A two-helix minibinder for an AAA family ATPase from Massilia

A tryptophan, with its broad, flat indole ring, is the landmark of this site on an AAA family ATPase from Massilia. It sits on a helix one turn from a proline, with strands nearby and charged residues toward the edges. The binder designed against it was a 63-residue minibinder, altered one mutation at a time, with each variant compared against the running best. Nothing was tested at the bench, so all the structures and binding effects here are a model's predictions.

The target, which may be one domain of the full protein: MTLVCLLGRHGSGKSTIGADLVPHGFQHTSVGVLRRLAKASQFPVDVPAALMMAMRRERAGSPMSALTAQKLVDHAAASPKAVLDGFPSSVEHLALLPAHTVFCVVWTPAKLRLQRLKHRSDTTKRVWTPGLHSEREATLPVLLWTLRRTRRCIFVSNSSTPRDAVIKMLEKLGAT

The starting binder: MSRRERQIARLRRIIRGYEAWLRFVEDLKANSTSGENIAFYAWFIEQLRDLIRDLKADLRALE

Computed backbone of the complex, before any changes:
Amino acid sequence: MTLVCLLGRHGSGKSTIGADLVPHGFQHTSVGVLRRLAKASQFPVDVPAALMMAMRRERAGSPMSALTAQKLVDHAAASPKAVLDGFPSSVEHLALLPAHTVFCVVWTPAKLRLQRLKHRSDTTKRVWTPGLHSEREATLPVLLWTLRRTRRCIFVSNSSTPRDAVIKMLEKLGAT
Amino acid sequence: MSRRERQIARLRRIIRGYEAWLRFVEDLKANSTSGENIAFYAWFIEQLRDLIRDLKADLRALE
Repeated sequence: MTLVCLLGRHGSGKSTIGADLVPHGFQHTSVGVLRRLAKASQFPVDVPAALMMAMRRERAGSPMSALTAQKLVDHAAASPKAVLDGFPSSVEHLALLPAHTVFCVVWTPAKLRLQRLKHRSDTTKRVWTPGLHSEREATLPVLLWTLRRTRRCIFVSNSSTPRDAVIKMLEKLGAT
Repeated sequence: MSRRERQIARLRRIIRGYEAWLRFVEDLKANSTSGENIAFYAWFIEQLRDLIRDLKADLRALE
């Protein structure tokens, strides 16, 4: 059983990489997508209703509760290969993840990341709110600092194409 | 204190903390003899700078 958590700032391409892993046999679970679907009461058939109901109760701008986080991890761990996008988002979540979890840190130069965020905002009109998104990302450096010393981390640049990033990620997963 | 003022105060505290952390990591990099650690610190410094820049932009938008 393989469990990968994608870490990175908004605009780094995490969700695209997660989606591009699906042809390689990964179940992709995006917390951002699940939060939006749960708020709209649109429960995917392949996601447990109990998880969707727990997600609907989650407060925006706060780390996921331990109860909901456990349901999320249980859902991911039920698949032979899984990738979580948008979790963990705090140090307290790390204890819920199996010891063999691999943390894939996706990064992109700031200029390209901001271009991607602007494009997404222009097409959706609801993606990025100043203050709220940056503040939520304030835990990311703490997570990375902790994880580098305690867990298996692989680093992948998404500065060219998401396909190139996926190929590099799969190579690093196989090499260790 | 209004909701906006509380958010401004919180952002200022977060920014100050990250600026202090940035200085700490810059010192670690300057004193490191491990090439692997130097590369990680340089990358991490860049991530902190990017985040601080965005937090300051958010703060300016609220002020």

That tryptophan is the target's W145, and the proline is P141. In the starting model, both binder helices lay against this pair. The binder's first helix also reached the target's E135 and A138, while its second met the strand residues V105, W107 and F155 and made polar contacts with R9, R113 and R148.

Under F44W, the first trial, binding to the target was predicted to be far worse. The binder's F44, in the second helix, had rested against the target's P141 and W145, and with tryptophan there the binder could not be placed reliably. An indole is considerably larger than a phenyl ring, so the space may simply have been too tight.

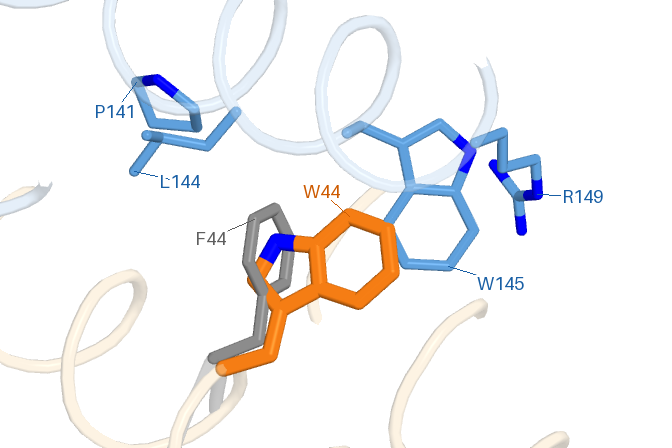
F44W laid onto the earlier pose near the target's P141, L144, W145 and R149, with the old side chain in gray, the new one in orange and target residues in blue. Dashes in these pictures mark polar contacts in a single prediction; the description keeps to bonds found in a majority of the models.

The Y18M form of the binder was expected to grip the target far less tightly. Y18, in the first helix, had hydrogen-bonded to the backbone of the target's A138 and touched both A138 and P141. The methionine variant had no dependable pose. Its flexible chain may have been a poor substitute for a compact group against the target helix, though that is a guess.

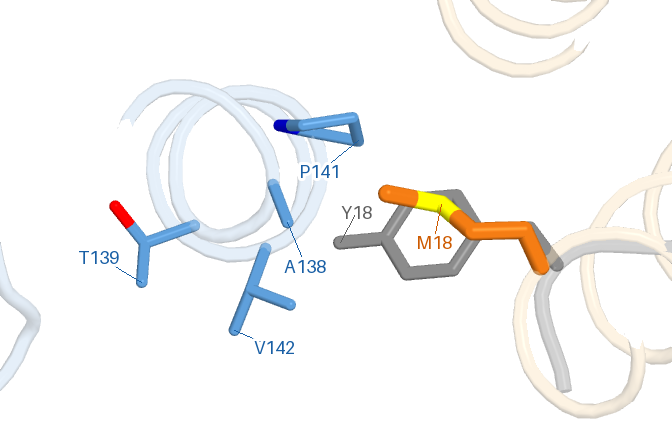
Y18M laid onto the earlier pose, beside the target's A138, T139, P141 and V142.

Taken alone, N37S gave a variant that the model suggested might well bind far less tightly than the running best. N37, early in the binder's second helix, had made a hydrogen bond to the target's R148, and no clear binding arrangement emerged with serine. Serine can also accept a hydrogen bond, but it is shorter and perhaps could not reach the arginine.

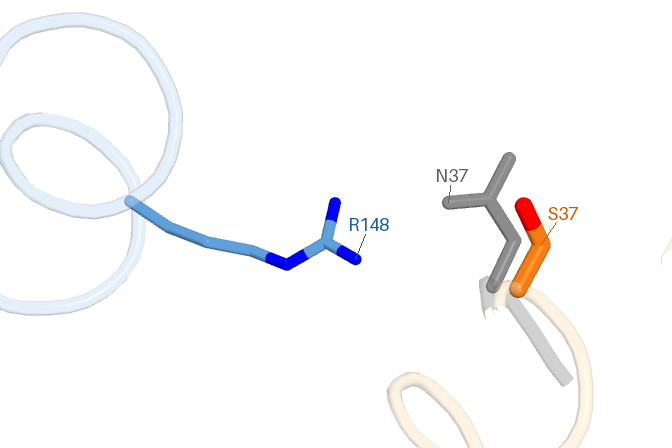
N37S laid onto the earlier pose, with the target's R148.

The F44M variant was predicted to show much weaker binding than the running best. Methionine kept the position hydrophobic but gave up the flat ring that had met the target's P141 and W145, and the binder's placement became uncertain. Since a larger ring had also fared badly, shape seemed to matter here as well as greasiness.

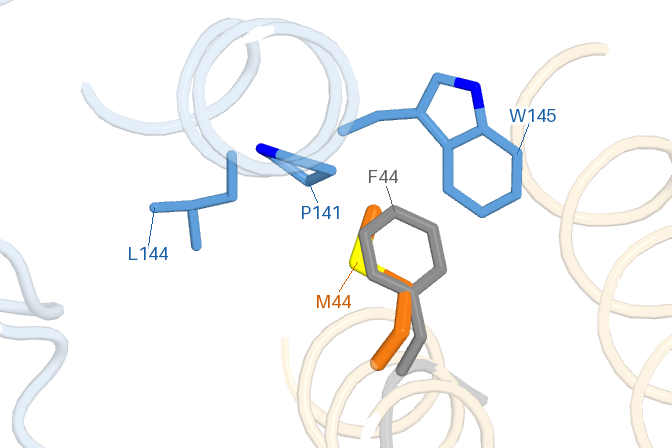
F44M with the target's P141, L144 and W145.

Within the binder, the F40M change sharply decreased the computed affinity for the target. F40, a turn before F44, had lain against the target's W145, R148 and F155, and the variant yielded no trustworthy complex. A phenyl ring suits aromatic neighbors and the flat end of an arginine, and methionine probably could not serve them all at once.

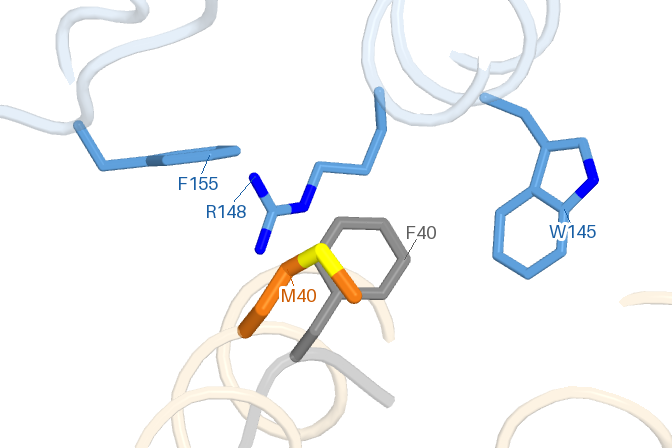
F40M among the target's W145, R148 and F155.

Under D50N, modelled binding was far worse. D50, in the binder's second helix, had only grazed the target's R9 and A110, yet the asparagine variant had no convincing pose. Such light contact does not explain so large a drop. Losing a negative charge near the arginine is one possible cause.

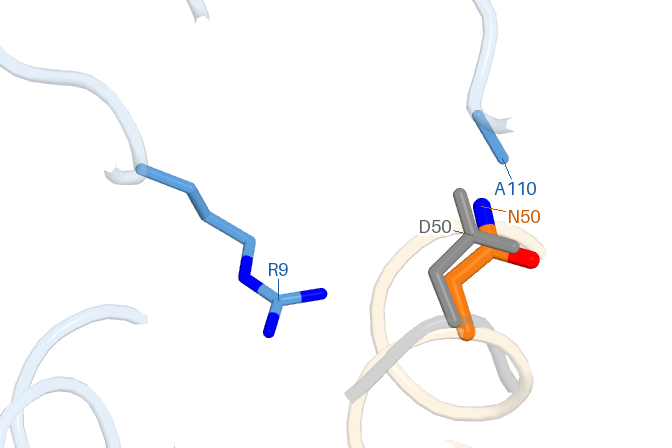
D50N near the target's R9 and A110.

With Q47R, the binder was predicted to hold the target much less tightly. Q47, also in the second helix, had made no lasting contact with the target, and with arginine the model could not settle on a placement. The contacts offer no explanation, although a long, positive side chain might be unwelcome at a site that has several arginines of its own.

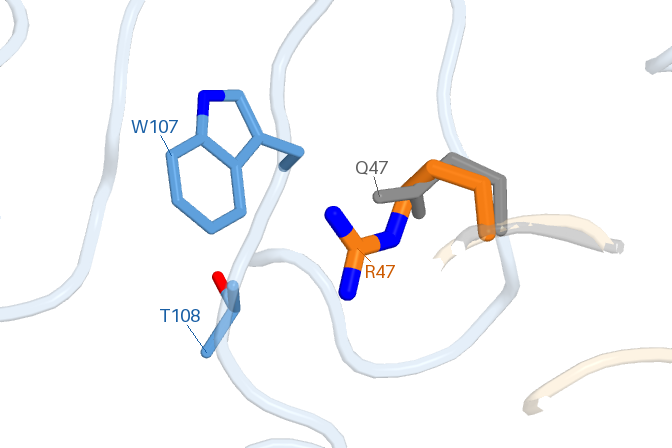
Q47R laid onto the earlier pose, near the target's W107 and T108.

On its own, L51E was expected to leave the binder attached far more weakly than the running best. L51, in the second helix, had leaned on the target's P141, and the glutamate variant lacked a reliable pose. A carboxylate is costly to strip of water, and a proline ring presumably offered it little in return. With none of these mutations kept, the starting design was still the running best.

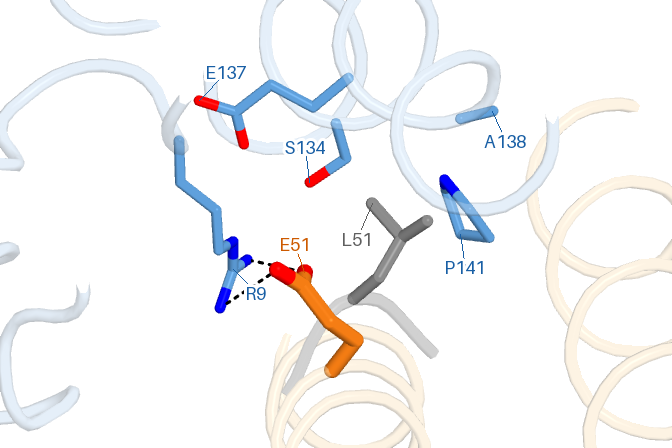
L51E with the target's R9, S134, E137, A138 and P141.

The W21F variant was predicted to bind far more strongly than the running best. W21, in the binder's first helix, had touched the target's P141, V142 and W145. Phenylalanine kept P141 and W145 and gave up V142, so the gain came with less contact at this position. The smaller ring may have let the helices seat more comfortably. W21F was carried forward in the new running best.

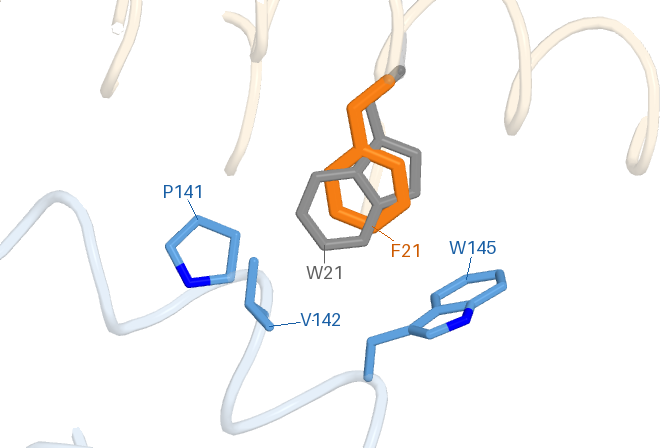
W21F against the target's P141, V142 and W145.

Added to that binder, Y18H increased its computed affinity for the target. Histidine preserved the hydrogen bond to the backbone of the target's A138 and the contacts with A138 and P141, while dropping a contact that tyrosine made with V142 in this background. Farther along the helix, the binder's F24 came to rest against W145. A more compact side chain may have allowed a closer fit. The running best now carried both W21F and Y18H.

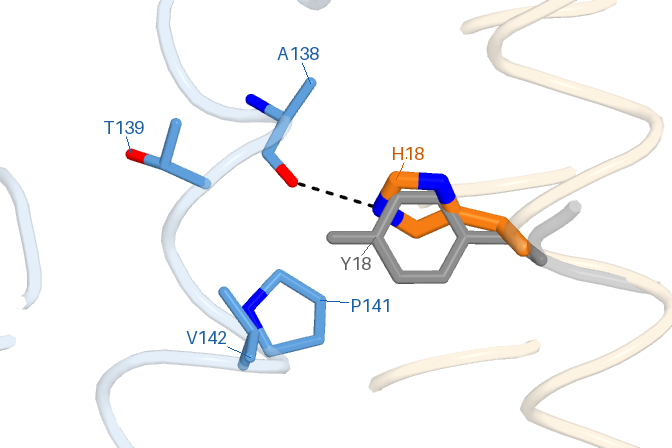
Y18H beside the target's A138, T139, P141 and V142.

Under L51E, tried this time on the double mutant, predicted binding was again far worse. The binder's L51 now touched the target's R9 as well as P141, but glutamate once more left the complex without a credible pose. Any attraction to the arginine apparently could not make up for the lost nonpolar contact.

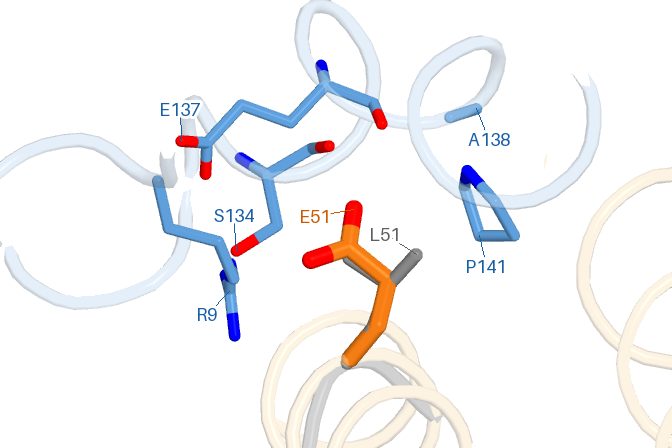
L51E laid onto the earlier pose, with the target's R9, S134, E137, A138 and P141.

The Y41F form had a far looser modelled grip on the target. Y41, in the binder's second helix, had lain against the target's W145, whereas phenylalanine found no consistent partner. The pose shifted, and the binder's R10 lost its close packing with the target's E135. Only a hydroxyl had been removed, and no hydrogen bond from it to the target had been seen, so the contacts leave its role unexplained.

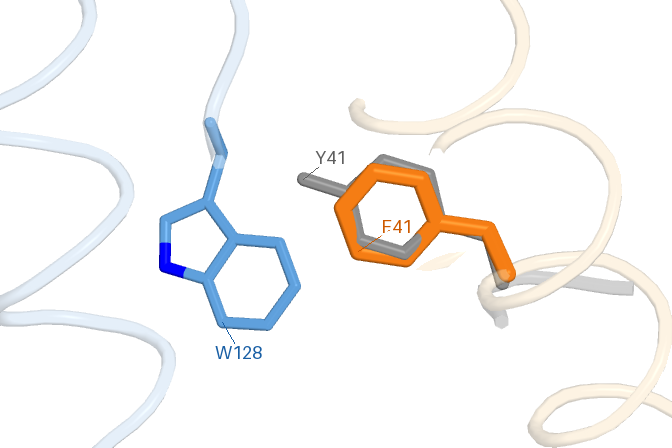
Y41F with the old binder laid onto the new pose, near the target's W128.

Judging by the prediction, the Q7H variant might well bind about as tightly as the running best. Q7, early in the binder's first helix, had hydrogen-bonded to the target's E135, and histidine did the same. Elsewhere, the binder's D58 gained a hydrogen bond to the backbone of E135, while its R10 stopped packing against that residue. Either donor seemed adequate, and Q7 stayed.

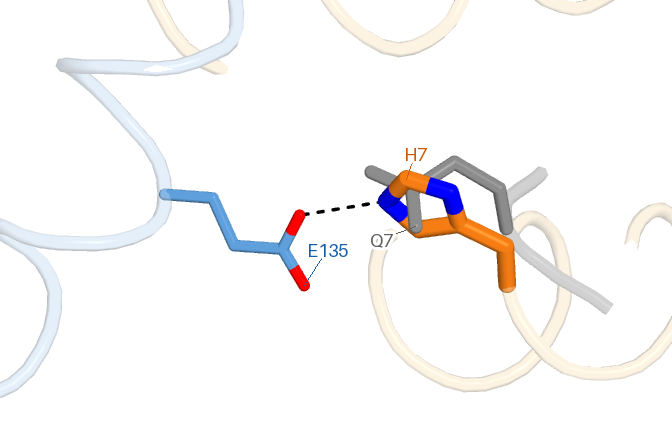
Q7H with the target's E135.

The H18L variant was expected to show binding on par with the running best. Leucine kept the contact with the target's P141 but lost both the hydrogen bond and the packing with A138. That suggests the bond was dispensable, at least in this background, so its loss alone is a poor explanation for the earlier methionine result. Compact contact with the proline may matter more. H18 was retained.

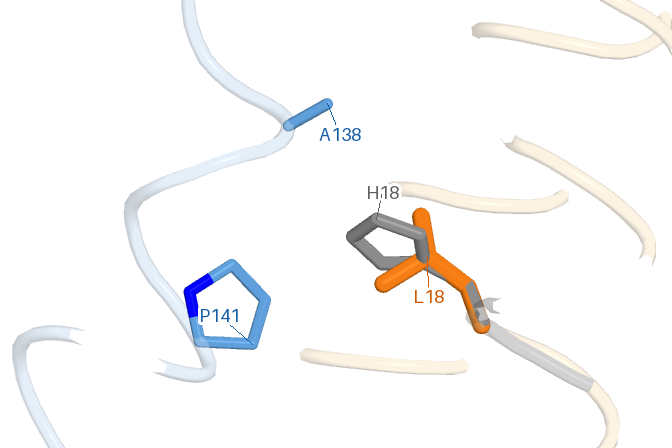
H18L beside the target's A138 and P141.

The F44Y change greatly decreased the binder's predicted affinity. Where phenylalanine had met the target's P141 and W145, tyrosine touched L144 instead, and the binder's H18 lost its own contact with P141. The added hydroxyl probably did not fit, displacing the ring. Like the tryptophan and methionine results, this pointed to a space closely matched to phenylalanine, and F44 remained.

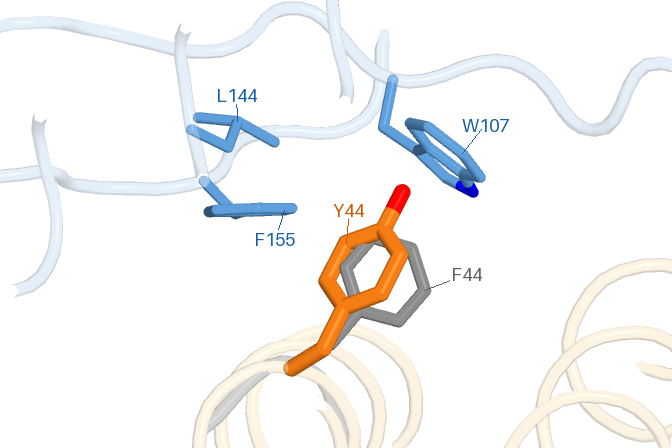
F44Y with the old binder laid onto the new pose, near the target's W107, L144 and F155.

Under F24Y, computed binding was essentially unaffected. F24, in the binder's first helix, had rested on the target's W145, while tyrosine only brushed it. That contact therefore seemed to contribute little, and it is unlikely to have been the whole reason for the gain from Y18H. The mutation was not kept.

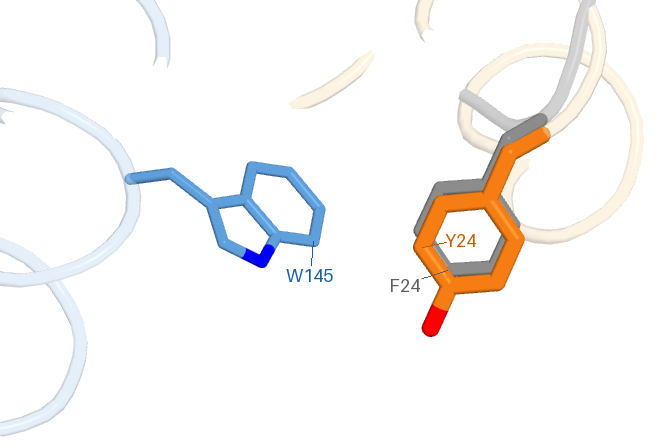
F24Y with the target's W145.

The best design overall was the starting binder with W21F and Y18H. It was predicted to bind far better than the start, and its interface was modelled with confidence.

The final binder: MSRRERQIARLRRIIRGHEAFLRFVEDLKANSTSGENIAFYAWFIEQLRDLIRDLKADLRALE

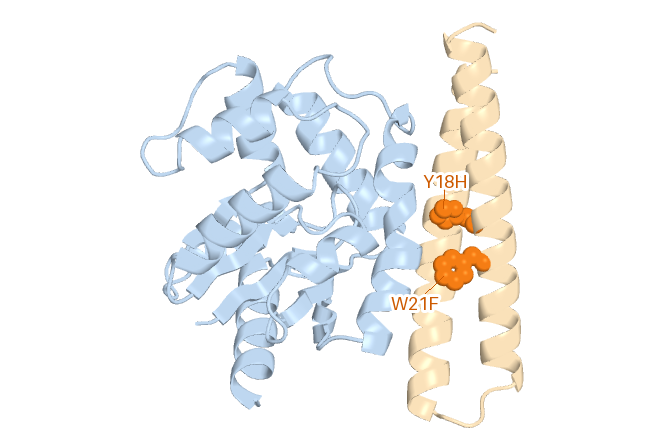
The whole final complex, with the target in pale blue, the binder in pale orange and the side chains changed by Y18H and W21F as orange spheres.

For this target, the predictions favor a binder that surrounds P141 and W145 with well-fitted rings. On the binder, that means phenylalanine at 21, 40 and 44, tyrosine at 41, and a compact histidine or leucine at 18, with a nonpolar leucine at 51 against the proline. Around this core, they favor keeping N37 for the target's R148 and leaving Q47 and D50 alone, while position 7 accepts glutamine or histidine and position 24 accepts phenylalanine or tyrosine. The binder's W43 against the target strands, and its salt bridges from R10 to E135 and from D54 to R9 and R113, were present in both the starting and final models but were never mutated. The changes the predictions argue against are extra bulk at 21 or 44, methionine at 18, 40 or 44, a negative charge at 51, and either adding a hydroxyl at 44 or removing the one at 41.